Target, a bacterial polyketide cyclase (the sequence may be one domain of it): MLPQHTLSISINRPPEVVYDFAWQPEAFMKWASGLAKTLVQAKGKWIAHTPNGPVQVRFTPHNHFGILDHWVVPPTGEETYIGLRVIPNQAGSEVVFTFYRTPEMDDATFEADRETIRADLETLKGIVEGGAISPGYPEAQP
Starting design, a 63-residue minibinder: GKEEEYEKALKALYELQANFGDFVTDFYRYGIDDPEAQKRYKKEKEEFYKKRDKILDYLENNQ

A model of the two together, with the target as the first chain:
Amino acid sequence: MLPQHTLSISINRPPEVVYDFAWQPEAFMKWASGLAKTLVQAKGKWIAHTPNGPVQVRFTPHNHFGILDHWVVPPTGEETYIGLRVIPNQAGSEVVFTFYRTPEMDDATFEADRETIRADLETLKGIVEGGAISPGYPEAQP
Amino acid sequence: GKEEEYEKALKALYELQANFGDFVTDFYRYGIDDPEAQKRYKKEKEEFYKKRDKILDYLENNQ
């Protein structure tokens, strides 16, 4: 049994709004910075480019159960499961993110990842709750 | 050559996906409660998937 961190954040949007944003891999790379700097689909696979080289990410297919679970698959070694769920809380949502310390990961890296994921969840919340003032949204118009 | 065309398609896919990610993020951040923005978002998302699928099909058949 591996050590784990489970983080959650309350988001004042219905679960389907949060899910419809977060499940899109193109959106995933815009809020989940702790996993990858870039995430690109190629040859039916999602490739994340990390400082330690490319890794594959395998996403759960689109579903109606709020499941965003995914696997990080390094070129060598075992894949890592990440639990990510959007669950209802009255009119809003709870987003629950669980990740594990691999045997090769030191404690400092594991704790740094925890803080990065916490910041990523805050980014997700900020995006989907909306209402930010567009400071010269140059080509878009509501 | 054939290898150069494959690499150009990969680059086009990367740029298309990154640009769509920015567009989706901007929609949720600024336009999610605006009915006109919602309509544009649906249309742009459909057009994105069409473009993406064409590039992916090329890449899968020419690897």
All structures were modelled and all effects on binding were estimated by computation; nothing here was measured in a laboratory.

Trial 1 made the mutation D34S, in the loop between the binder's two helices. The result was level with the starting design as a predicted binder, so the start remained the working design. Neither D34 nor the serine that replaced it had a steady contact with the target. Two contacts made by other residues did disappear: the side-chain hydrogen bond from Q17 to the backbone of target Q41, and the contact between Y30 and target Y137. The near-zero effect probably reflects a position that faces away from the target.

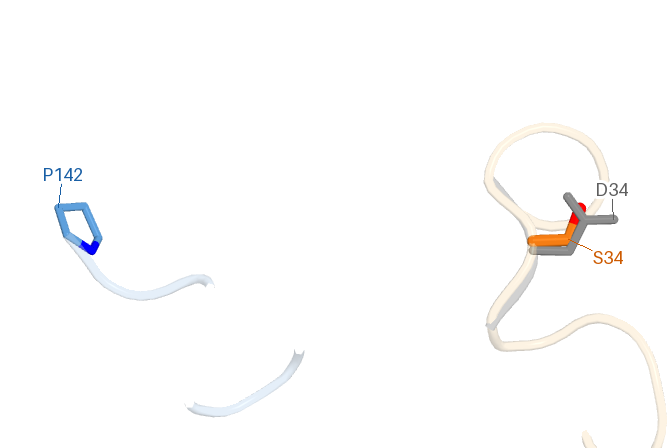
Close-up of D34S, with the old side chain in gray, the new one in orange and the target's residue P142 in blue. These views use one predicted model apiece and draw its polar contacts as dashes; the description keeps to bonds found in a majority of the models.

Trial 2 combined four mutations in helix 1: A18E, G21K, R29Q and Y30Q. The combination was a far poorer predicted binder, and the working design was unchanged. Before the change, the backbones of A18 and R29 hydrogen-bonded to target K30 and G131, G21 sat lightly against E26, A27 and K30, and Y30 lay against A132, I133, S134 and Y137. The model could not place the mutant with confidence, so its new contacts cannot be read. One plausible factor is size, since G21K put a long side chain where glycine had sat close to the target. With four changes made together, the blame cannot be assigned.

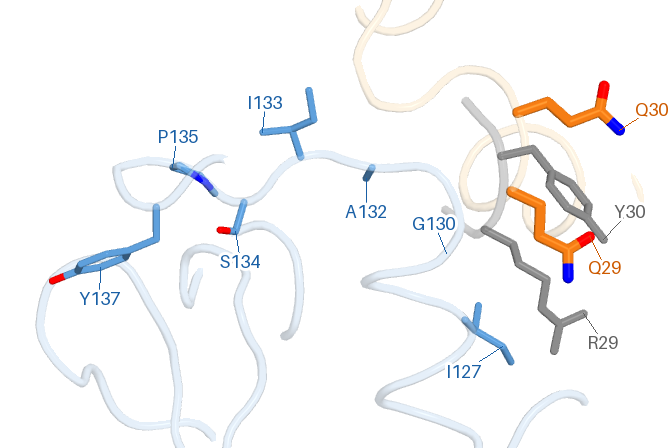
Close-up of R29Q and Y30Q, with target residues I127, G130, A132, I133, S134, P135 and Y137.

Trial 3 made a single mutation, Y28L, near the end of helix 1. Predicted binding became far poorer, and Y28 stayed in the working design. This tyrosine had rested against target V17, F21, I127 and V128, and its side chain had hydrogen-bonded to the backbone of F21. With leucine, the model gave no reliable placement of the binder. Leucine is greasy but has neither an aromatic ring nor a polar group, and losing one or both of these probably mattered. Because nothing else was changed, the drop belongs to this substitution.

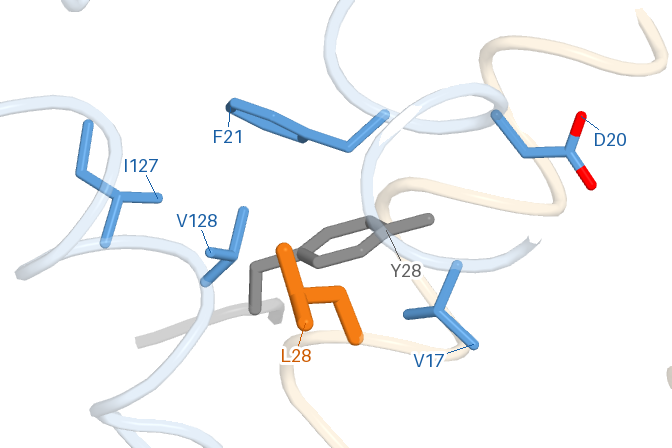
Close-up of Y28L, with target residues V17, D20, F21, I127 and V128.

Trial 4 made the mutation Y30W, also toward the end of helix 1. It was neither a better nor a poorer predicted binder to any clear degree, and the working design did not change. Tryptophan kept contact with target A132 and S134 but lost I133 and Y137. Elsewhere, L13 gained V40, R29 gained G130 and I32 gained V17, while the side-chain hydrogen bonds from Q17 and Y28 to the target backbone were lost, as was the contact of Q17 with W46. These gains and losses may have roughly cancelled out.

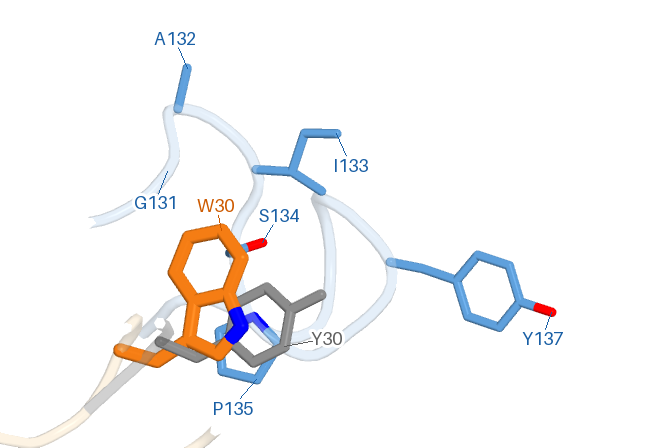
Close-up of Y30W, with target residues G131, A132, I133, S134, P135 and Y137.

Trial 5 made the mutation A18S, in the middle of helix 1. It was a better predicted binder and became the new working design, so S18 was carried forward. The alanine had touched the target only through its backbone, which hydrogen-bonded to K30. Serine kept that bond and added a second one to K30 from its side chain. I32 also gained contact with V17, while Q17 and Y28 lost their side-chain hydrogen bonds to the target backbone. A small polar group next to a lysine is a likely reason for the gain, and here the change stood alone.

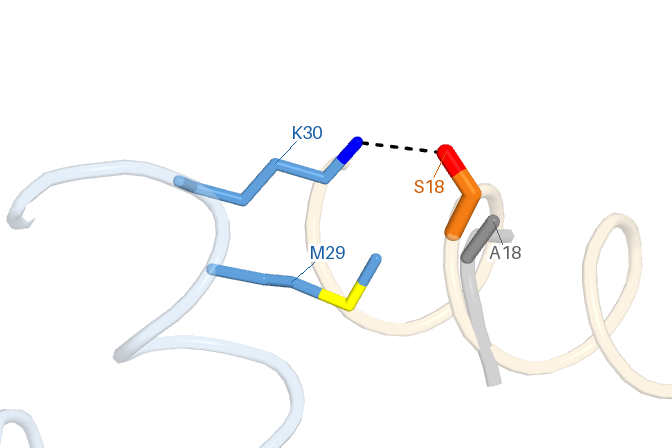
Close-up of A18S, with target residues M29 and K30.

Trial 6 paired S18G in helix 1 with D33P in the loop that follows it. The pair was a poorer predicted binder, and the working design kept S18 and D33. Glycine retained the backbone hydrogen bond to target K30 but had no side chain to make the second one. D33 had formed a salt bridge with target R13, which the uncharged proline could not replace, and I32 no longer met V17. The loss of polar and charged partners probably explains the decline, though the share of each mutation is unknown.

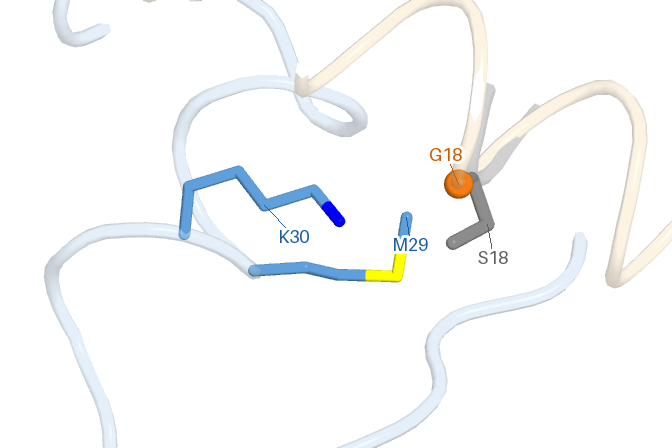
Close-up of S18G, with target residues M29 and K30.

Trial 7 brought together Y14M in helix 1, I32V in the loop, and F48L and E60D in helix 2. As a predicted binder the result was on a par with the working design, which was retained. M14 still lay against target V40 but lost T38; V32 made only light contact with R13 and V17; and L48 gave up the contact F48 had made with E26. In exchange, D60 settled against K43, Y28 reached D20, K45 hydrogen-bonded to Q24, and R52 formed a salt bridge with E26. The new charged and polar contacts may have offset the lost greasy ones.

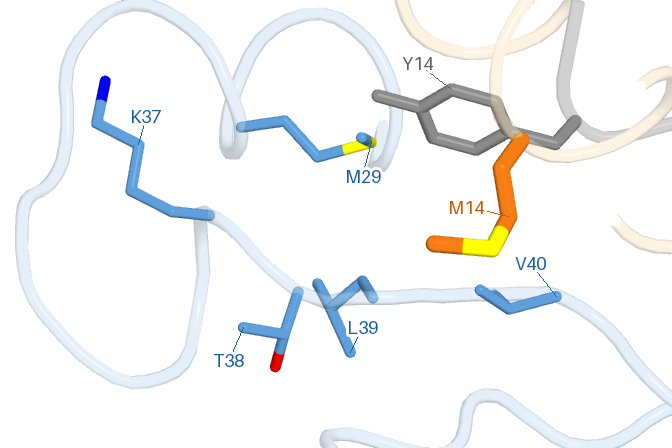
Close-up of Y14M, with target residues M29, K37, T38, L39 and V40.

Trial 8 combined Q17Y, F20N and Y30V in helix 1 with I32W in the loop. This was a far poorer predicted binder, and none of the four was kept. Y17 held on to target W46 but lost E26, while N20 still touched E26. V30 lost the whole patch of A132, I133, S134 and Y137, and W32 lost V17, leaving only a light touch on R13. New contacts from Y28 to D20 and from K45 to Q24 and E26 did not make up for this. Valine is probably too small to cover the surface Y30 had covered, but the four changes cannot be separated.

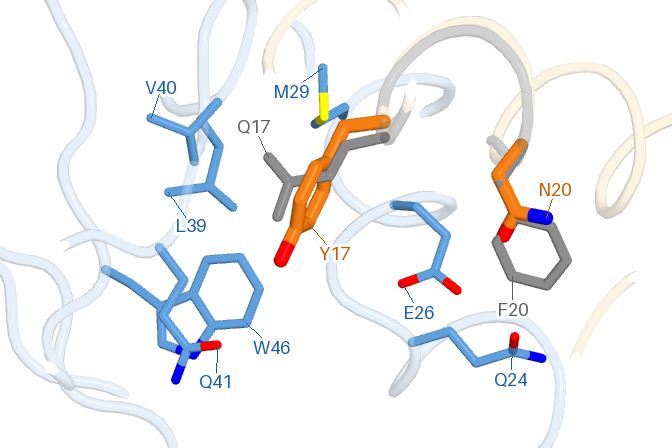
Close-up of Q17Y and F20N, with target residues Q24, E26, M29, L39, V40, Q41 and W46.

Trial 9 paired L13F in helix 1 with K45N in helix 2. It was a poorer predicted binder, and the working design stayed as it was. Both original residues had been marginal: L13 lightly met target V40 and Q41, and K45 sat near Q24. F13 kept only the light contact with Q41, and N45 remained near Q24 without the lysine's positive charge. Changes this small do not explain the decline, and the pair does not show which mutation caused it.

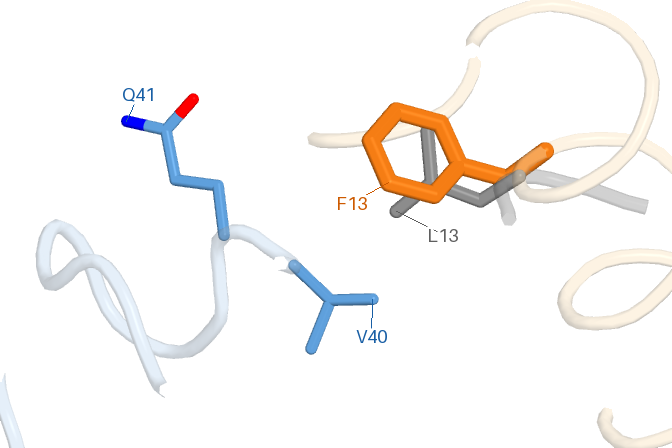
Close-up of L13F, with target residues V40 and Q41.

Trial 10 paired Y28F with Y30N, both in helix 1. The outcome was about equal to the working design in predicted binding, and neither mutation was carried forward. F28 kept the contacts with target V17 and F21 and added D20. N30 lost nearly all of the tyrosine's contact, keeping only a light touch on A132, while L13 gained V40 and D33 hydrogen-bonded to S134. Since phenylalanine keeps the ring and lacks only the hydroxyl, the ring seems to be the more important part of Y28, although a hidden trade-off between the two mutations is possible.

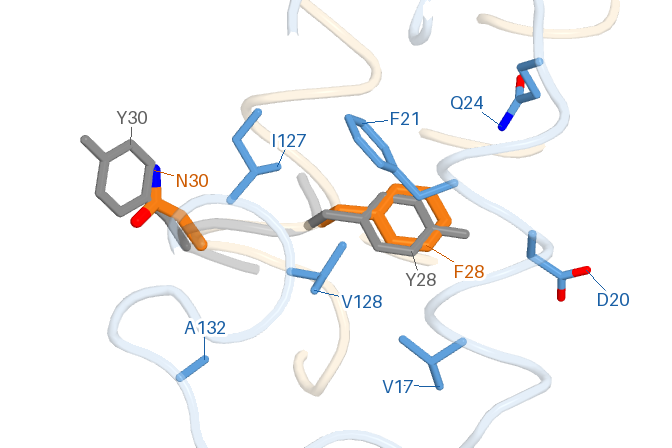
Close-up of Y28F and Y30N, with target residues V17, D20, F21, Q24, I127, V128 and A132.

Trial 11 paired V24L with T25V, neighbors in helix 1. The pair was a better predicted binder and became the working design, carrying L24 and V25 forward. V24 had met only target F21; the longer leucine moved to Q24, E26 and A27. T25 had met only I127, whereas V25 touched F21, K30 and I127. Together the two side chains covered more of the target's helical surface, and their greater greasy contact is the likely source of the gain. The trial does not divide the credit between them.

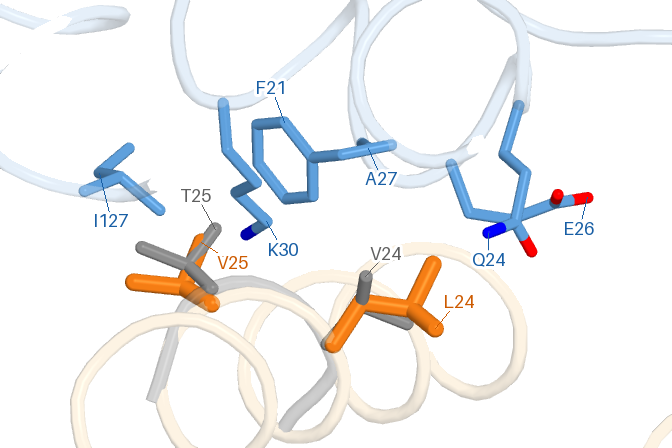
Close-up of V24L and T25V, with target residues F21, Q24, E26, A27, K30 and I127.

Trial 12 combined S18E, G21M, L24V and V25I, all in helix 1. It was a far poorer predicted binder, and the working design was left alone. E18 exchanged both hydrogen bonds to target K30 for a salt bridge with it. M21 reached E26, A27 and K30, V24 fell back to F21 alone, and I25 kept K30 and I127 but lost F21. Y28 and Y41 picked up new contacts as well, so a fuller set of contacts did not mean a better prediction. The bulk added at G21 is one possible cause, but the combination leaves this open.

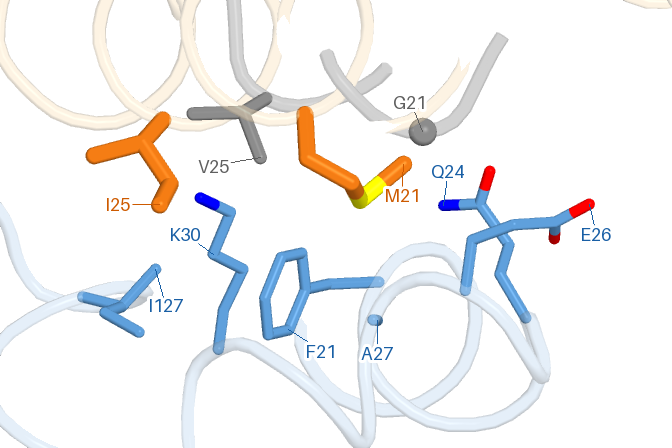
Close-up of V25I and G21M, with target residues F21, Q24, E26, A27, K30 and I127.

Trial 13 combined L10Y, Y14A and F20Y in helix 1 with I32L in the loop. The set was a better predicted binder and became the working design, with all four mutations carried forward. L10 had made no steady contact; Y10 lay against target V40 and H49 and hydrogen-bonded to H49. A14 kept V40 while giving up M29 and T38, and L13 gained V40. Y20 held the contact with E26, and L32 touched R13, V17 and V128 only lightly. The likeliest contributor is Y10, whose ring and polar group suit a valine beside a histidine, but no variant isolated it.

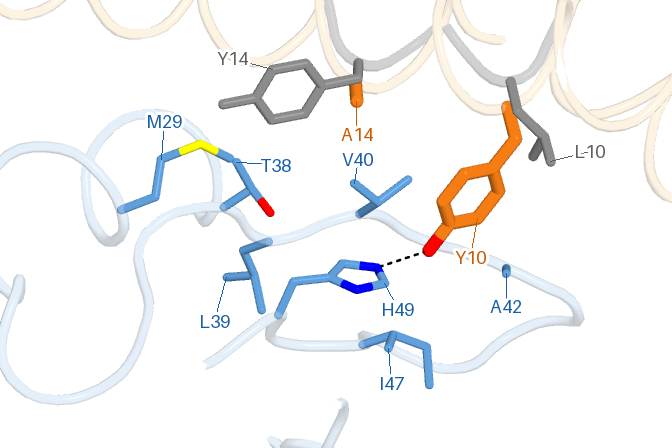
Close-up of Y14A and L10Y, with target residues M29, T38, L39, V40, A42, I47 and H49.

Trial 14 made the mutation E5A, near the start of helix 1. It matched the working design as a predicted binder, and E5 was retained. Neither the glutamate nor the alanine had a steady contact with the target, and no other contact changed. Removing a negative charge here appears to matter little, probably because the position lies away from the interface.

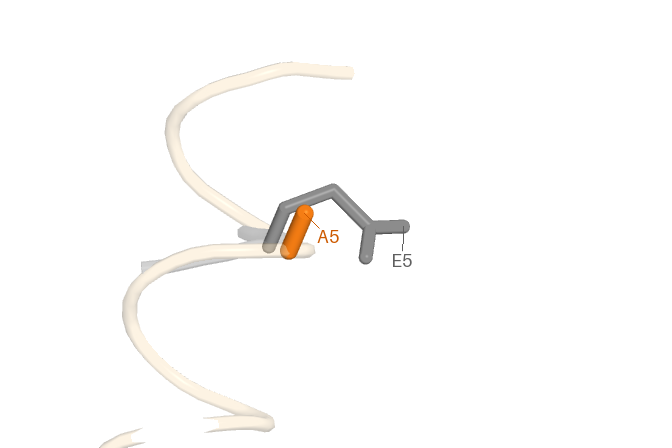
Close-up of E5A, where no target residue is close enough to be drawn.

Trial 15 combined Y20D, R29A and Y30F in helix 1 with L32A in the loop. The combination was a poorer predicted binder, and the working design was kept. D20 still touched target E26, but now placed one negative charge near another. A29 lost the firm contact R29 had made with G130, F30 slipped from A132 to a light touch on G130, and A32 kept only R13. L24 and Y28 gained some contacts in return. Repulsion between D20 and E26 may have contributed, though three other changes came with it.

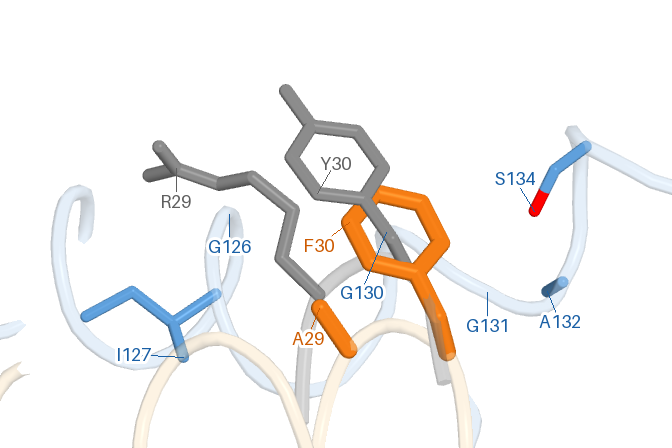
Close-up of R29A and Y30F, with target residues G126, I127, G130, G131, A132 and S134.

Trial 16 made a single mutation, Y28R, in helix 1. It was a far poorer predicted binder, and Y28 remained in place. The tyrosine had lain against target V17 and F21. Arginine kept F21 and formed a salt bridge with D20, but lost V17. A charged, flexible side chain is probably a poor substitute for an aromatic ring on this greasy patch, even with an acidic partner nearby. The mutation stood alone, so the effect can be assigned to it.

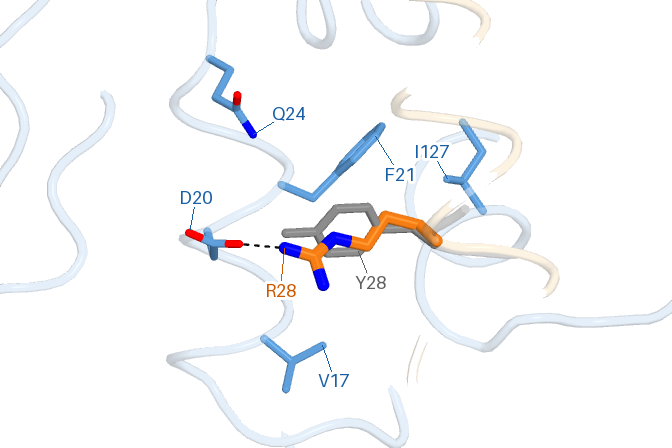
Close-up of Y28R, with target residues V17, D20, F21, Q24 and I127.

Trial 17 combined S18E and L24V in helix 1 with D53P and D57Y in helix 2. The result was a poorer predicted binder, and no mutation was carried forward. E18 kept the backbone hydrogen bond to target K30 and replaced the side-chain one with a salt bridge. V24 lost Q24 and A27 and returned to F21. Positions 53 and 57 had no steady contact before or after. Q17 gained a side-chain hydrogen bond to the backbone of L39, and R52 gained contact with Q41. The shorter reach of valine may explain part of the loss, but the other mutations could also have contributed.

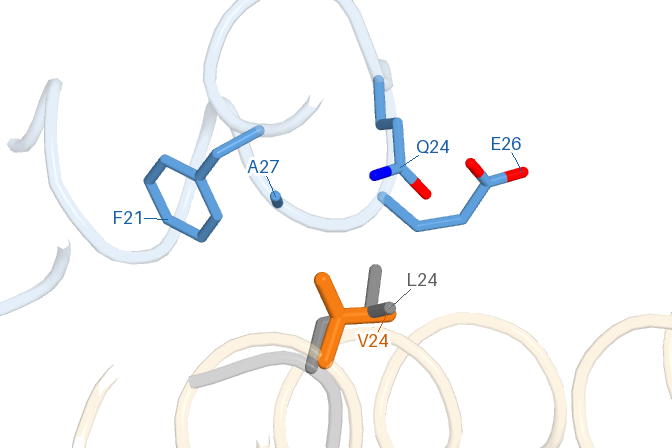
Close-up of L24V, with target residues F21, Q24, E26 and A27.

Trial 18 paired A14H with Y20K, both in helix 1. It was a poorer predicted binder, and the working design kept A14 and Y20. On contacts alone the pair looked favorable: H14 stayed against target V40, added T38 and hydrogen-bonded through its side chain to the backbone of K37, while K20 stayed against E26 and formed a salt bridge with it. L24 also regained E26. The contacts therefore do not explain the decline, and the two mutations were not separated.

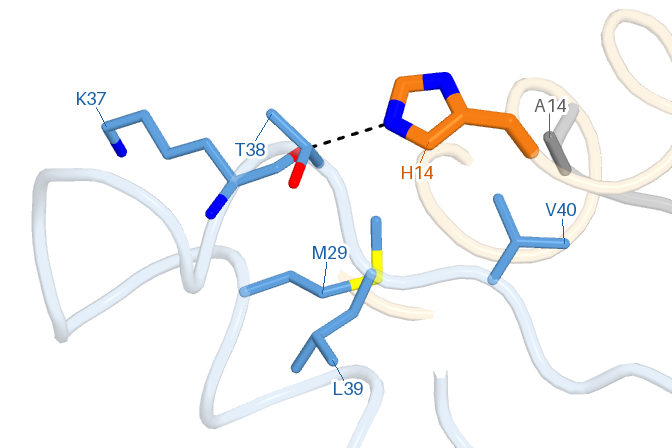
Close-up of A14H, with target residues M29, K37, T38, L39 and V40.

Trial 19 combined Q17M, S18K, L24A and Y30V, all in helix 1. It was a far poorer predicted binder, and the working design stood. M17 kept target E26 and W46 and added M29 and V40. K18 retained only the backbone hydrogen bond to K30, A24 was left with a light touch on F21, and V30 lost A132. Y10, though not mutated, lost its contacts with V40 and H49. Placing a lysine next to target K30 sets like charges close together, which may be part of the cause, but the group cannot be untangled.

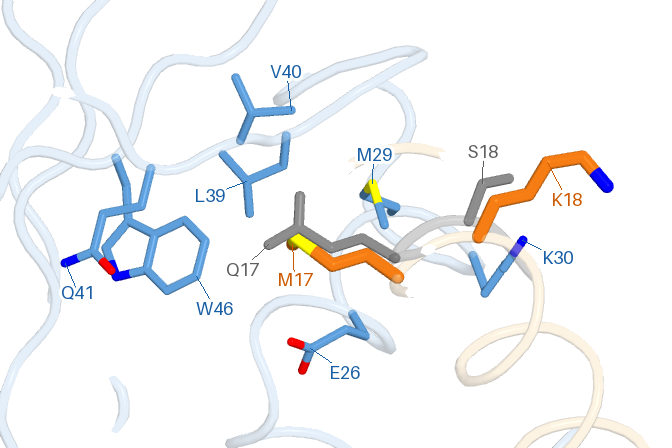
Close-up of Q17M and S18K, with target residues E26, M29, K30, L39, V40, Q41 and W46.

The best design overall was the one set in trial 13, which carries L10Y, Y14A, A18S, F20Y, V24L, T25V and I32L. It was a far better predicted binder than the starting design.
Final design: GKEEEYEKAYKALAELQSNYGDFLVDFYRYGLDDPEAQKRYKKEKEEFYKKRDKILDYLENNQ

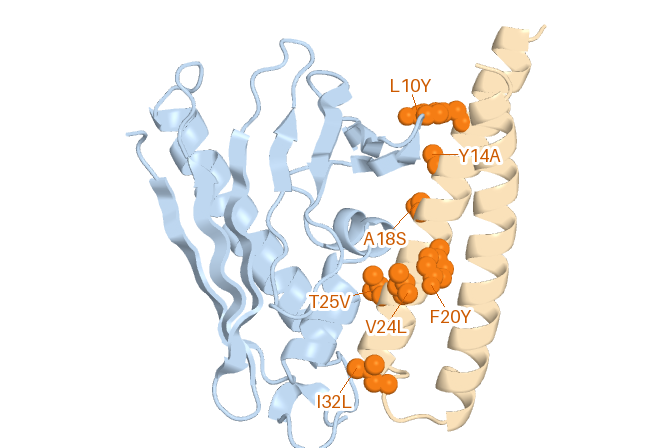
The whole final complex, with the target in pale blue, the binder in pale orange and the side chains that differ from the start as orange spheres.

The predictions favor a binder that presents one face of helix 1 to this target, with helix 2 adding a few contacts, such as F48 on target E26 and L56 on Q41.

Position 28 has the clearest requirement, an aromatic side chain against target V17 and F21. Leucine and arginine each caused a large predicted loss on their own, while phenylalanine held level in a pair.

Position 18, beside target K30, favors serine. It was an improvement over alanine by itself, whereas glycine, glutamate and lysine appeared only in combinations that did worse. D22 also formed a salt bridge with K30 and was never varied.

Positions 24 and 25 favor leucine and valine, which spread over target F21, Q24, A27, K30 and I127. They improved the prediction as a pair, and every group that shortened L24 did worse. Glycine at position 21 is best left alone, since both groups that replaced it with a larger residue fell far behind.

Near target V40 and H49, the favored arrangement is tyrosine at position 10 with alanine at position 14. An aromatic residue at position 20 suits the contact with E26; asparagine, aspartate and lysine there all came in groups that lost ground. The support for these three positions is shared, because their gains arrived together.

Other positions are less settled. Q17 is safer kept, as tyrosine and methionine both appeared in groups that did far worse. Y30 tolerated tryptophan alone and asparagine in a pair, but the groups with valine, glutamine or phenylalanine did worse. Positions 5 and 34 had no steady target contact and accepted change with little predicted effect.

What to avoid, on these predictions, is losing the ring at position 28, placing a positive charge beside K30 or a negative one beside E26, and adding bulk at position 21. A new contact is also no guarantee of a gain, since several combinations added salt bridges or hydrogen bonds and still came out as poorer predicted binders.